Q: How does an antibody grip a site where a strongly acidic loop and helix lie beside a strand bearing a tyrosine and two arginines? The target is archaeal elongation factor 1-beta.

Target sequence: MATAGIQFKIMPEGIDTDLETLKSEIKTKIESFESGVFNEAKEEPIAFGLKALIVTIALSEDEESDAVEKALSEIEGVSSVELIDYRRVVG

Starting Fv: VH: QVQLVQSGAEVKKPGASVKVSCKASGYTFIDFYMHWVRQAPGQGLEWMGRIDPEDGDTKYAPRLQDRVTMTRDTSTSTVYMELSSLRSEDTAVYYCARSENRYTGNYWGQGTTVTVSS VL: DVVMTQSPLSLPVTLGQPASISCKSSQSLLDDKGKTWLHWFQQRPGQSPRRLIYKVSDQTSGVPDRFSGSGSGTDFTLKISRVEAEDVGVYYCMQSSPDSSTFGQGTRLEIK

The predicted pose of the binder on its target:
Amino acid sequence: MATAGIQFKIMPEGIDTDLETLKSEIKTKIESFESGVFNEAKEEPIAFGLKALIVTIALSEDEESDAVEKALSEIEGVSSVELIDYRRVVG
Amino acid sequence: QVQLVQSGAEVKKPGASVKVSCKASGYTFIDFYMHWVRQAPGQGLEWMGRIDPEDGDTKYAPRLQDRVTMTRDTSTSTVYMELSSLRSEDTAVYYCARSENRYTGNYWGQGTTVTVSS
Amino acid sequence: DVVMTQSPLSLPVTLGQPASISCKSSQSLLDDKGKTWLHWFQQRPGQSPRRLIYKVSDQTSGVPDRFSGSGSGTDFTLKISRVEAEDVGVYYCMQSSPDSSTFGQGTRLEIK
């Protein structure tokens, strides 16, 4: 059963968004998935004080990145979620 | 963005073979399965098989396994489907579809029309 | 081979009304891990298919909430709570397994 390492780029709604609260909500949401493993969330400066969150997770192939992407996009304070990396790991 | 771009329309005679390509971009090619699905005019969808581009592993629909071959070229991020001993009932639109697992695709190519005229 | 049988094959619906499509498999689709690999696709006129629902009831990102799936074992249903003009097209159920996948014959949804 294959496992995938996945990275999402998450744009907050604005520079005033509380990124530490957002990271915590992201972690909780990822861990609500049966196979979801939260690895890290890093801030990436974009422009003019706006920062994206680069979130790295693991997920088994029984669950799809689409379901995670949808769940993350529903978090208050998130303006967009983009899958930027997907890599299978032989298990 | 994920894109799957298929080769152009083909016209073939019965008994010939056809090889349809599906070029992938916007993602790491070897990390996703590729399915082939066809649709005869006015008919429903028929799953033909899938390939894992990482190692070339394939599974084919039992009805087609004697005539279908799926291959890939990792250097060009392209999957191929070849159907031999063509018959008029092979006239269809052929689609490629990418999936994260062996089971279901969420991104589809534009389709390739293959016409087999007798 | 797993045979997937849809009903009805043709479904005329009045705008704003609900629609329901049945899909039955020739054998149980429940795997030994408790997962059920039954999916629904929509094909609008002149377009490639798109996935609406996967694993019975999981909604694909970007698909309107009016689409829902349910069922277990061998009996599955796709429901559209309120049909809109953009819903015209053909709907397919599909089972998937490690060995092969099969589609139902399709249900053509039309506005009457």

A: It has to accommodate both charges and compensate for the water it strips from them. All structures and outcomes here come from computation, not experiment. Numbering is sequential along each chain; binder residues carry VH or VL, and unmarked residues are the target's.

Q: Where does VH F32V stand relative to the starting design?

A: Far behind in predicted binding. VH Phe32, in CDR-H1, rests against Tyr86. Valine may be too short to replace the ring, but the variant has no reliable pose to inspect. The start remains the parent, the design each step builds on.

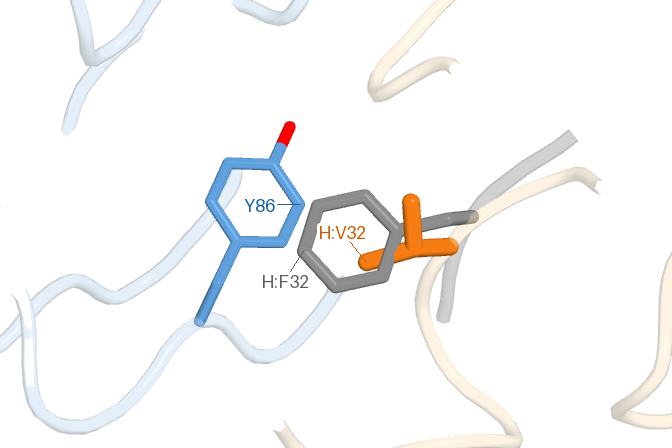
VH F32V beside Tyr86, with the old side chain gray, the new one orange and target residues blue. Dashes in these pictures mark polar contacts in a single prediction; a bond that most other predictions lack is treated as absent in the text.

Q: Might VH D31A with VH E100D bind more poorly?

A: Yes, poorer binding is expected. In the parent, VH Asp31 hydrogen-bonds to the Arg88 backbone, while VH Glu100 in CDR-H3 bonds to Ser65 and touches Tyr86. Shorter side chains could lose these contacts, but the new pose is uncertain and neither mutation can be blamed alone.

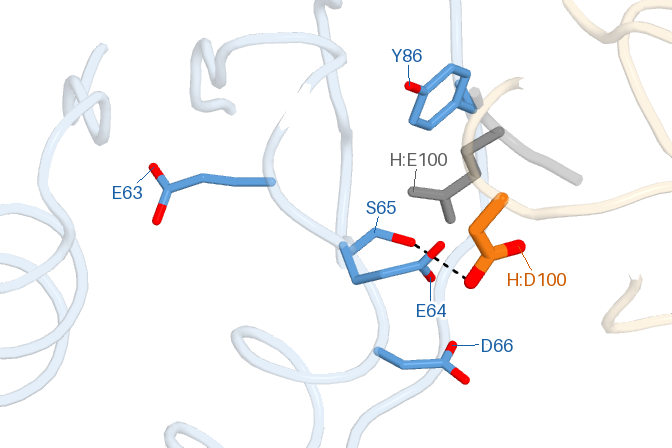
VH E100D with Glu63, Glu64, Ser65, Asp66 and Tyr86.

Q: Quick check on VH T28S: gain, loss, or wash?

A: A large predicted gain, making this the parent. VH Thr28 in CDR-H1 only grazes Asp85 and Tyr86, whereas serine hydrogen-bonds to Arg87, perhaps because its hydroxyl turns more freely without the methyl. Elsewhere, VL Gln59 adds a backbone bond to Lys70, and VH Glu100 no longer crowds the like-charged Glu64.

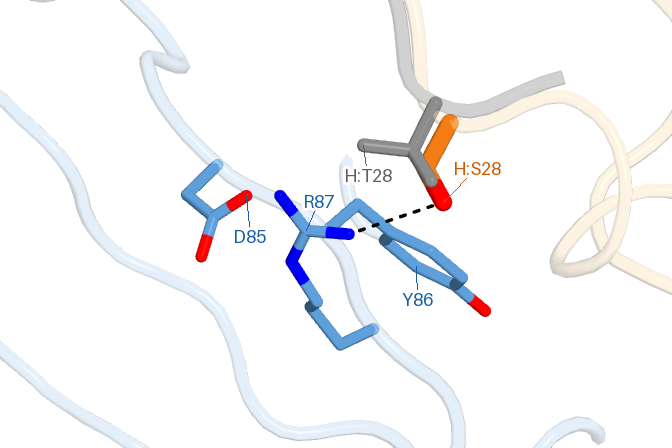
VH T28S with Asp85, Tyr86 and Arg87.

Q: Should I prioritize VL S61F?

A: Yes; predicted binding rises, and it carries forward. This framework position keeps its backbone bond to Asp66 and trades the hydroxyl's bond for ring packing against Glu69, Lys70 and Ser73. VL Tyr54 also gains a bond to Asp66. Covering the helix plausibly outweighs the loss of VL Gln59's bonds to Lys70.

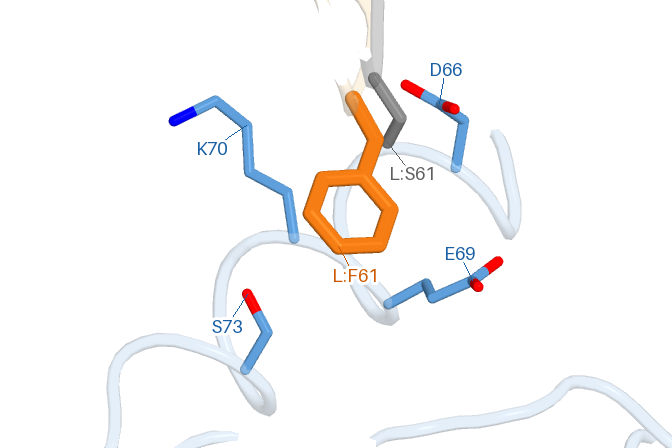
VL S61F with Asp66, Glu69, Lys70 and Ser73.

Q: How does VH Y33D with VL F61H compare with the parent?

A: It is predicted to fall behind. VH Asp33 replaces packing against Arg88 with a salt bridge, while the smaller, more polar VL His61 loses Ser73. CDR-H3 also loses bonds to Glu61 and Glu64. Either mutation could be responsible.

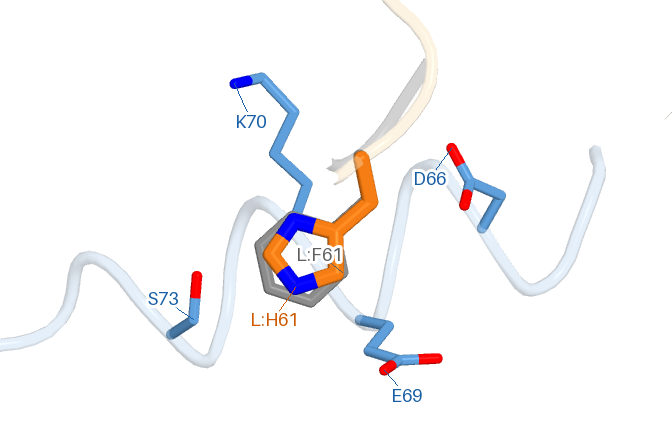
VL F61H with Asp66, Glu69, Lys70 and Ser73.

Q: Would you expect VH D31S to weaken binding?

A: Yes, much weaker binding is predicted. VH Asp31 forms a salt bridge with Arg87, and its side chain bonds to the Arg88 backbone. Serine loses both and turns to Tyr86, although its own backbone still bonds to Arg88. CDR-H3's links to Glu61 and Glu64 go too, suggesting that the carboxylate helps seat the wider interface.

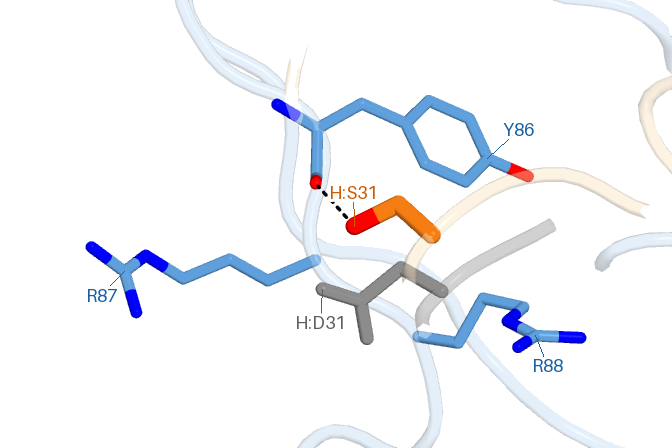
VH D31S with Tyr86, Arg87 and Arg88.

Q: Is VL K33N a gain, a loss, or a wash?

A: A predicted wash, so the parent stays. VL Lys33 in CDR-L1 merely brushes Met1 and Asp62, and asparagine makes no lasting contact, so there seems little to lose.

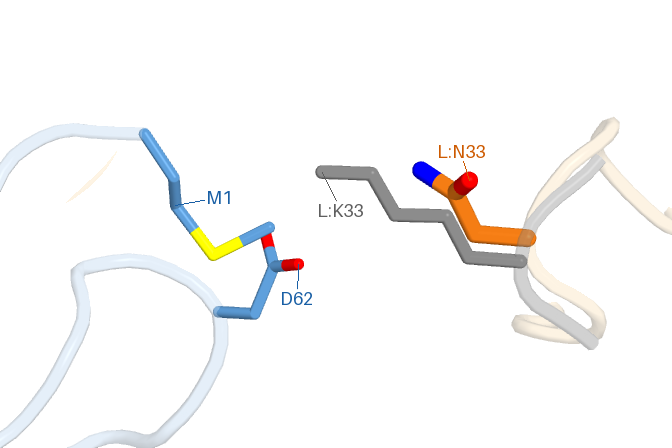
VL K33N with Met1 and Asp62.

Q: Is VH S28T with VH D31S worth making?

A: No; computed binding falls sharply. VH Thr28 touches Arg87 without serine's hydrogen bond, and VH Ser31 again gives up the salt bridge to that arginine. Since VH D31S is very costly alone, threonine's share is unclear.

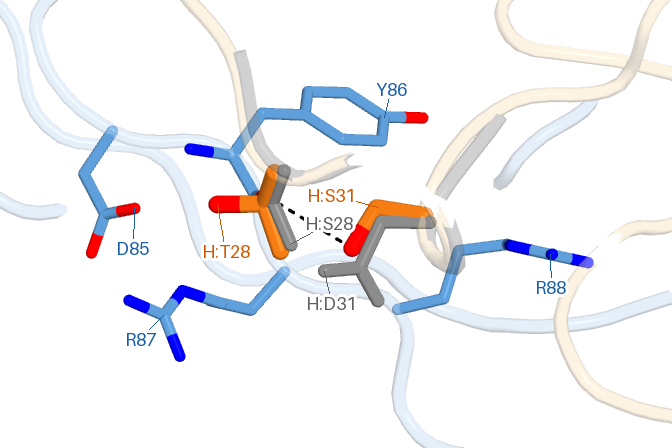
VH S28T and VH D31S with Asp85, Tyr86, Arg87 and Arg88.

Q: Where does VH D31G with VH D52G stand?

A: Far behind the parent, as modelled. VH Gly31 retains only the backbone bond to Arg88, and VH Gly52 in CDR-H2 loses its salt bridge to that residue. Arg88 finds other contacts, but they apparently cannot replace two carboxylates facing a basic strand.

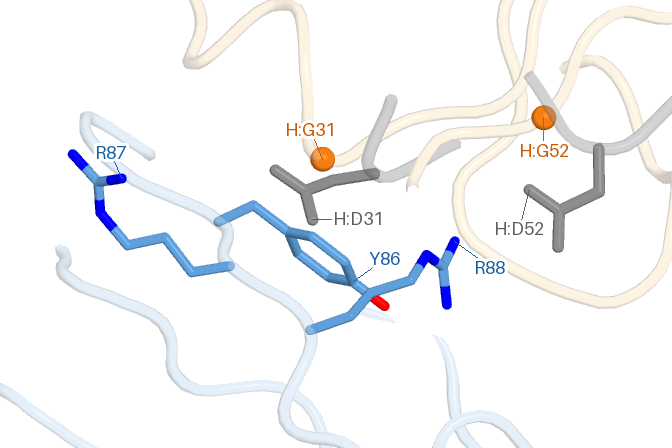
VH D31G and VH D52G with Tyr86, Arg87 and Arg88.

Q: Might VH F32Y bind more poorly?

A: No; predicted binding is similar, and the parent stays. Either ring lies against Tyr86, although VH Arg102 loses its salt bridge to Glu61 in this variant. Set beside valine, this step suggests that the aromatic ring is what matters.

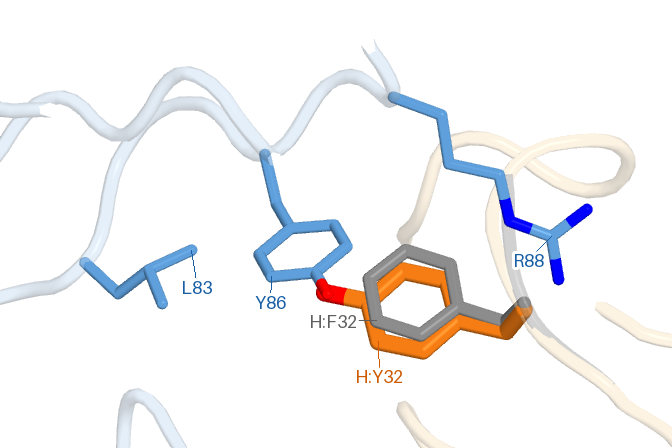
VH F32Y with Leu83, Tyr86 and Arg88.

Q: And VH F32Y together with VH G105I: gain, loss, or wash?

A: A predicted gain, and both enter the parent. VH Tyr32 still meets Tyr86, and neither glycine nor isoleucine at VH 105 steadily touches the target. However, neighboring VH Thr104 now contacts and hydrogen-bonds to Glu64, even as VH Glu100 comes near that acid again. Since VH F32Y alone is neutral, isoleucine probably makes the difference, perhaps by shaping CDR-H3.

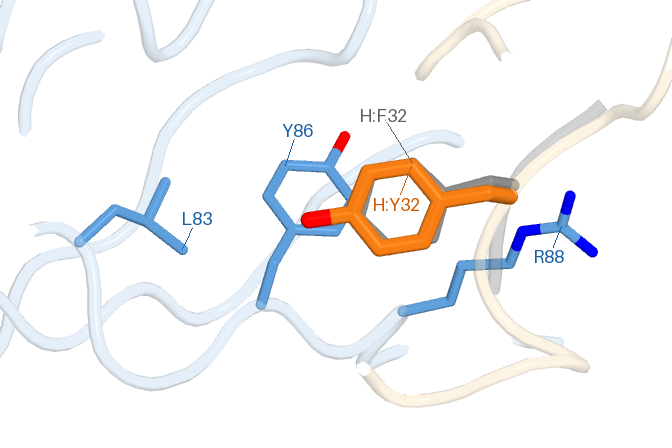
VH F32Y with Leu83, Tyr86 and Arg88.

Q: Should I prioritize VL K35R with VL D58Y?

A: No particular reason; expected binding is about unchanged, and neither is kept. VL Arg35 moves the salt bridge from Glu34 to Asp62, seemingly an even exchange. In CDR-L2, VL Tyr58 just skims Ala67, where aspartate has no steady contact.

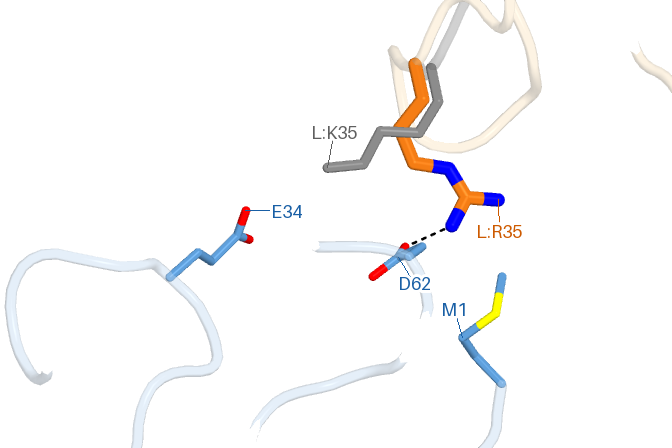
VL K35R with Met1, Glu34 and Asp62.

Q: Where would you place VH S28K with VH Y33H?

A: Far behind in the predictions. In this parent, VH Ser28 only grazes Tyr86 and Arg87, and VH Tyr33 hardly reaches Arg88. Lysine might be repelled by the arginines, but with two mutations and no trustworthy pose, that is conjecture.

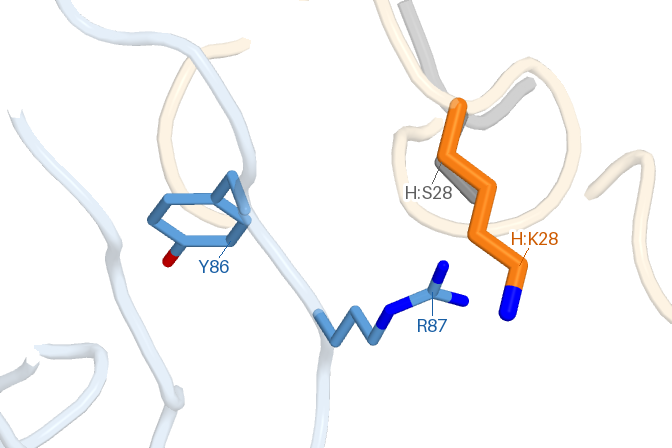
VH S28K with Tyr86 and Arg87.

Q: Could VL K35R with VL W37Y weaken binding?

A: No; similar binding is expected, so the parent stands. VL Arg35 again switches from Glu34 to Asp62, and in the framework VL Tyr37 replaces tryptophan's packing against Asp62 with a hydrogen bond. This acidic edge appears to accept either arrangement.

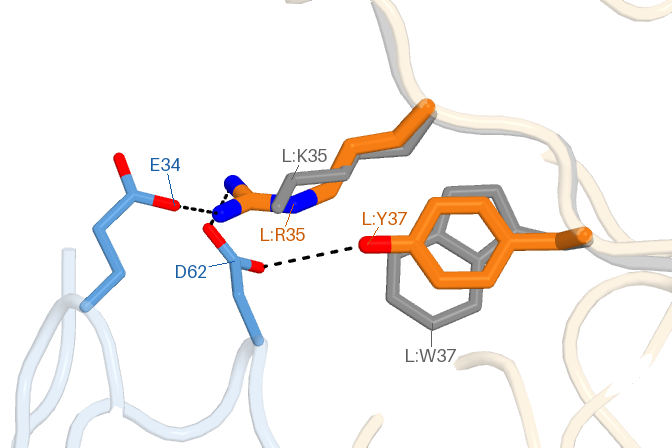
VL K35R and VL W37Y with Glu34 and Asp62.

Q: Quick check on the reversion VL F61S: gain, loss, or wash?

A: A predicted loss. Serine recovers its side-chain bond to Asp66 but uncovers Glu69, Lys70 and Ser73, and VL Arg51 loses its salt bridge to Asp66. That supports the value of a ring on this helix.

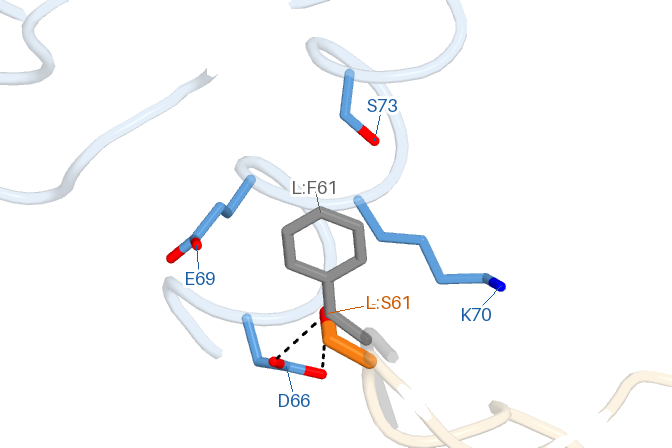
VL F61S with Asp66, Glu69, Lys70 and Ser73.

Q: Does VH E54Y deserve priority?

A: Not especially; modelled binding holds level, and it is not kept. This CDR-H2 position exchanges a salt bridge with Arg88 for packing against Val90. The bridge may be replaceable because VH Asp52 also pairs with Arg88.

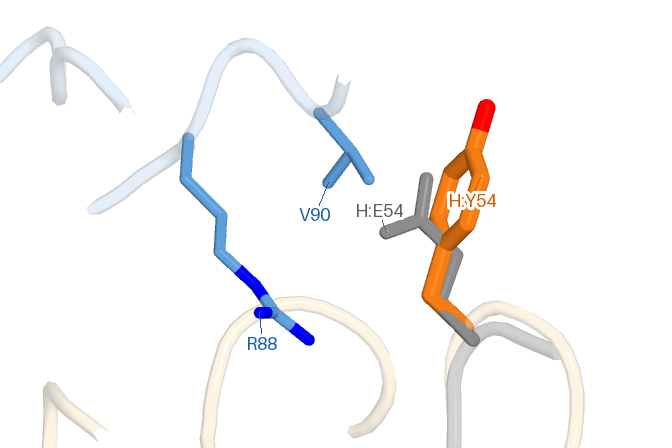
VH E54Y with Arg88 and Val90.

Q: Where does VH D31N with VL F61S stand against the parent?

A: Far behind, by prediction. VL Ser61 again loses the helix packing, but alone it costs less, which implicates VH Asn31 too. Asparagine keeps the hydrogen bonds to Arg88 and adds one to Tyr86, so the contacts explain little; losing a negative charge near two arginines is a plausible cause.

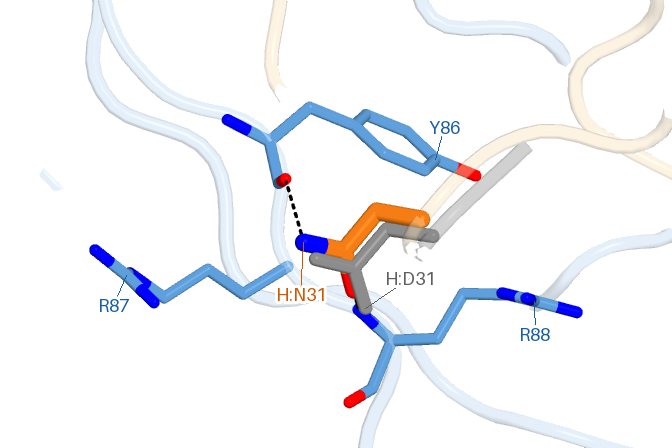
VH D31N with Tyr86, Arg87 and Arg88.

Q: Which design comes out best overall?

A: The one carrying VH T28S, VH F32Y, VH G105I and VL S61F. It is predicted to bind far better than the start, with a confidently modelled interface.

Its sequence: VH: QVQLVQSGAEVKKPGASVKVSCKASGYSFIDYYMHWVRQAPGQGLEWMGRIDPEDGDTKYAPRLQDRVTMTRDTSTSTVYMELSSLRSEDTAVYYCARSENRYTINYWGQGTTVTVSS VL: DVVMTQSPLSLPVTLGQPASISCKSSQSLLDDKGKTWLHWFQQRPGQSPRRLIYKVSDQTFGVPDRFSGSGSGTDFTLKISRVEAEDVGVYYCMQSSPDSSTFGQGTRLEIK

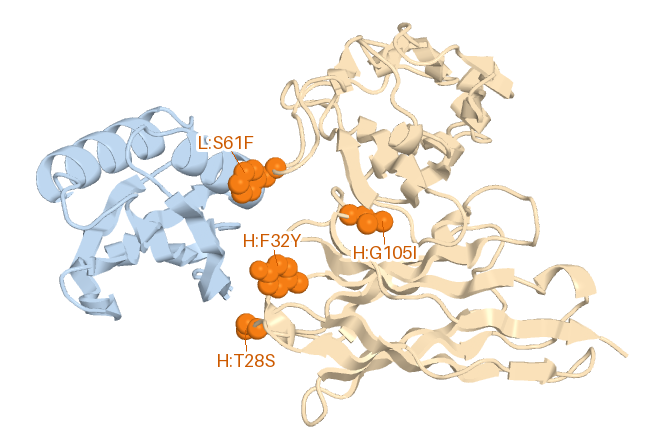
The whole final complex, with the target pale blue, the binder pale orange and side chains that differ from the start as orange spheres.

Q: What does this target want from a binder?

A: At the basic strand, the predictions favor aspartate at VH 31, an aromatic ring at VH 32 against Tyr86, and serine at VH 28, although its bond to Arg87 does not persist. VH Asp52 and the replaceable VH Glu54 pair with Arg88. On the helix, they favor phenylalanine at VL 61.

The acidic stretch is met by VH Arg102, VL Arg51 and hydrogen-bonding residues such as VH Thr104, probably helped indirectly by VH Ile105. VL 33, 35, 37 and 58 tolerate the mutations tried. The predictions argue against removing the charge at VH 31 or replacing the rings at VH 32 and VL 61 with small side chains.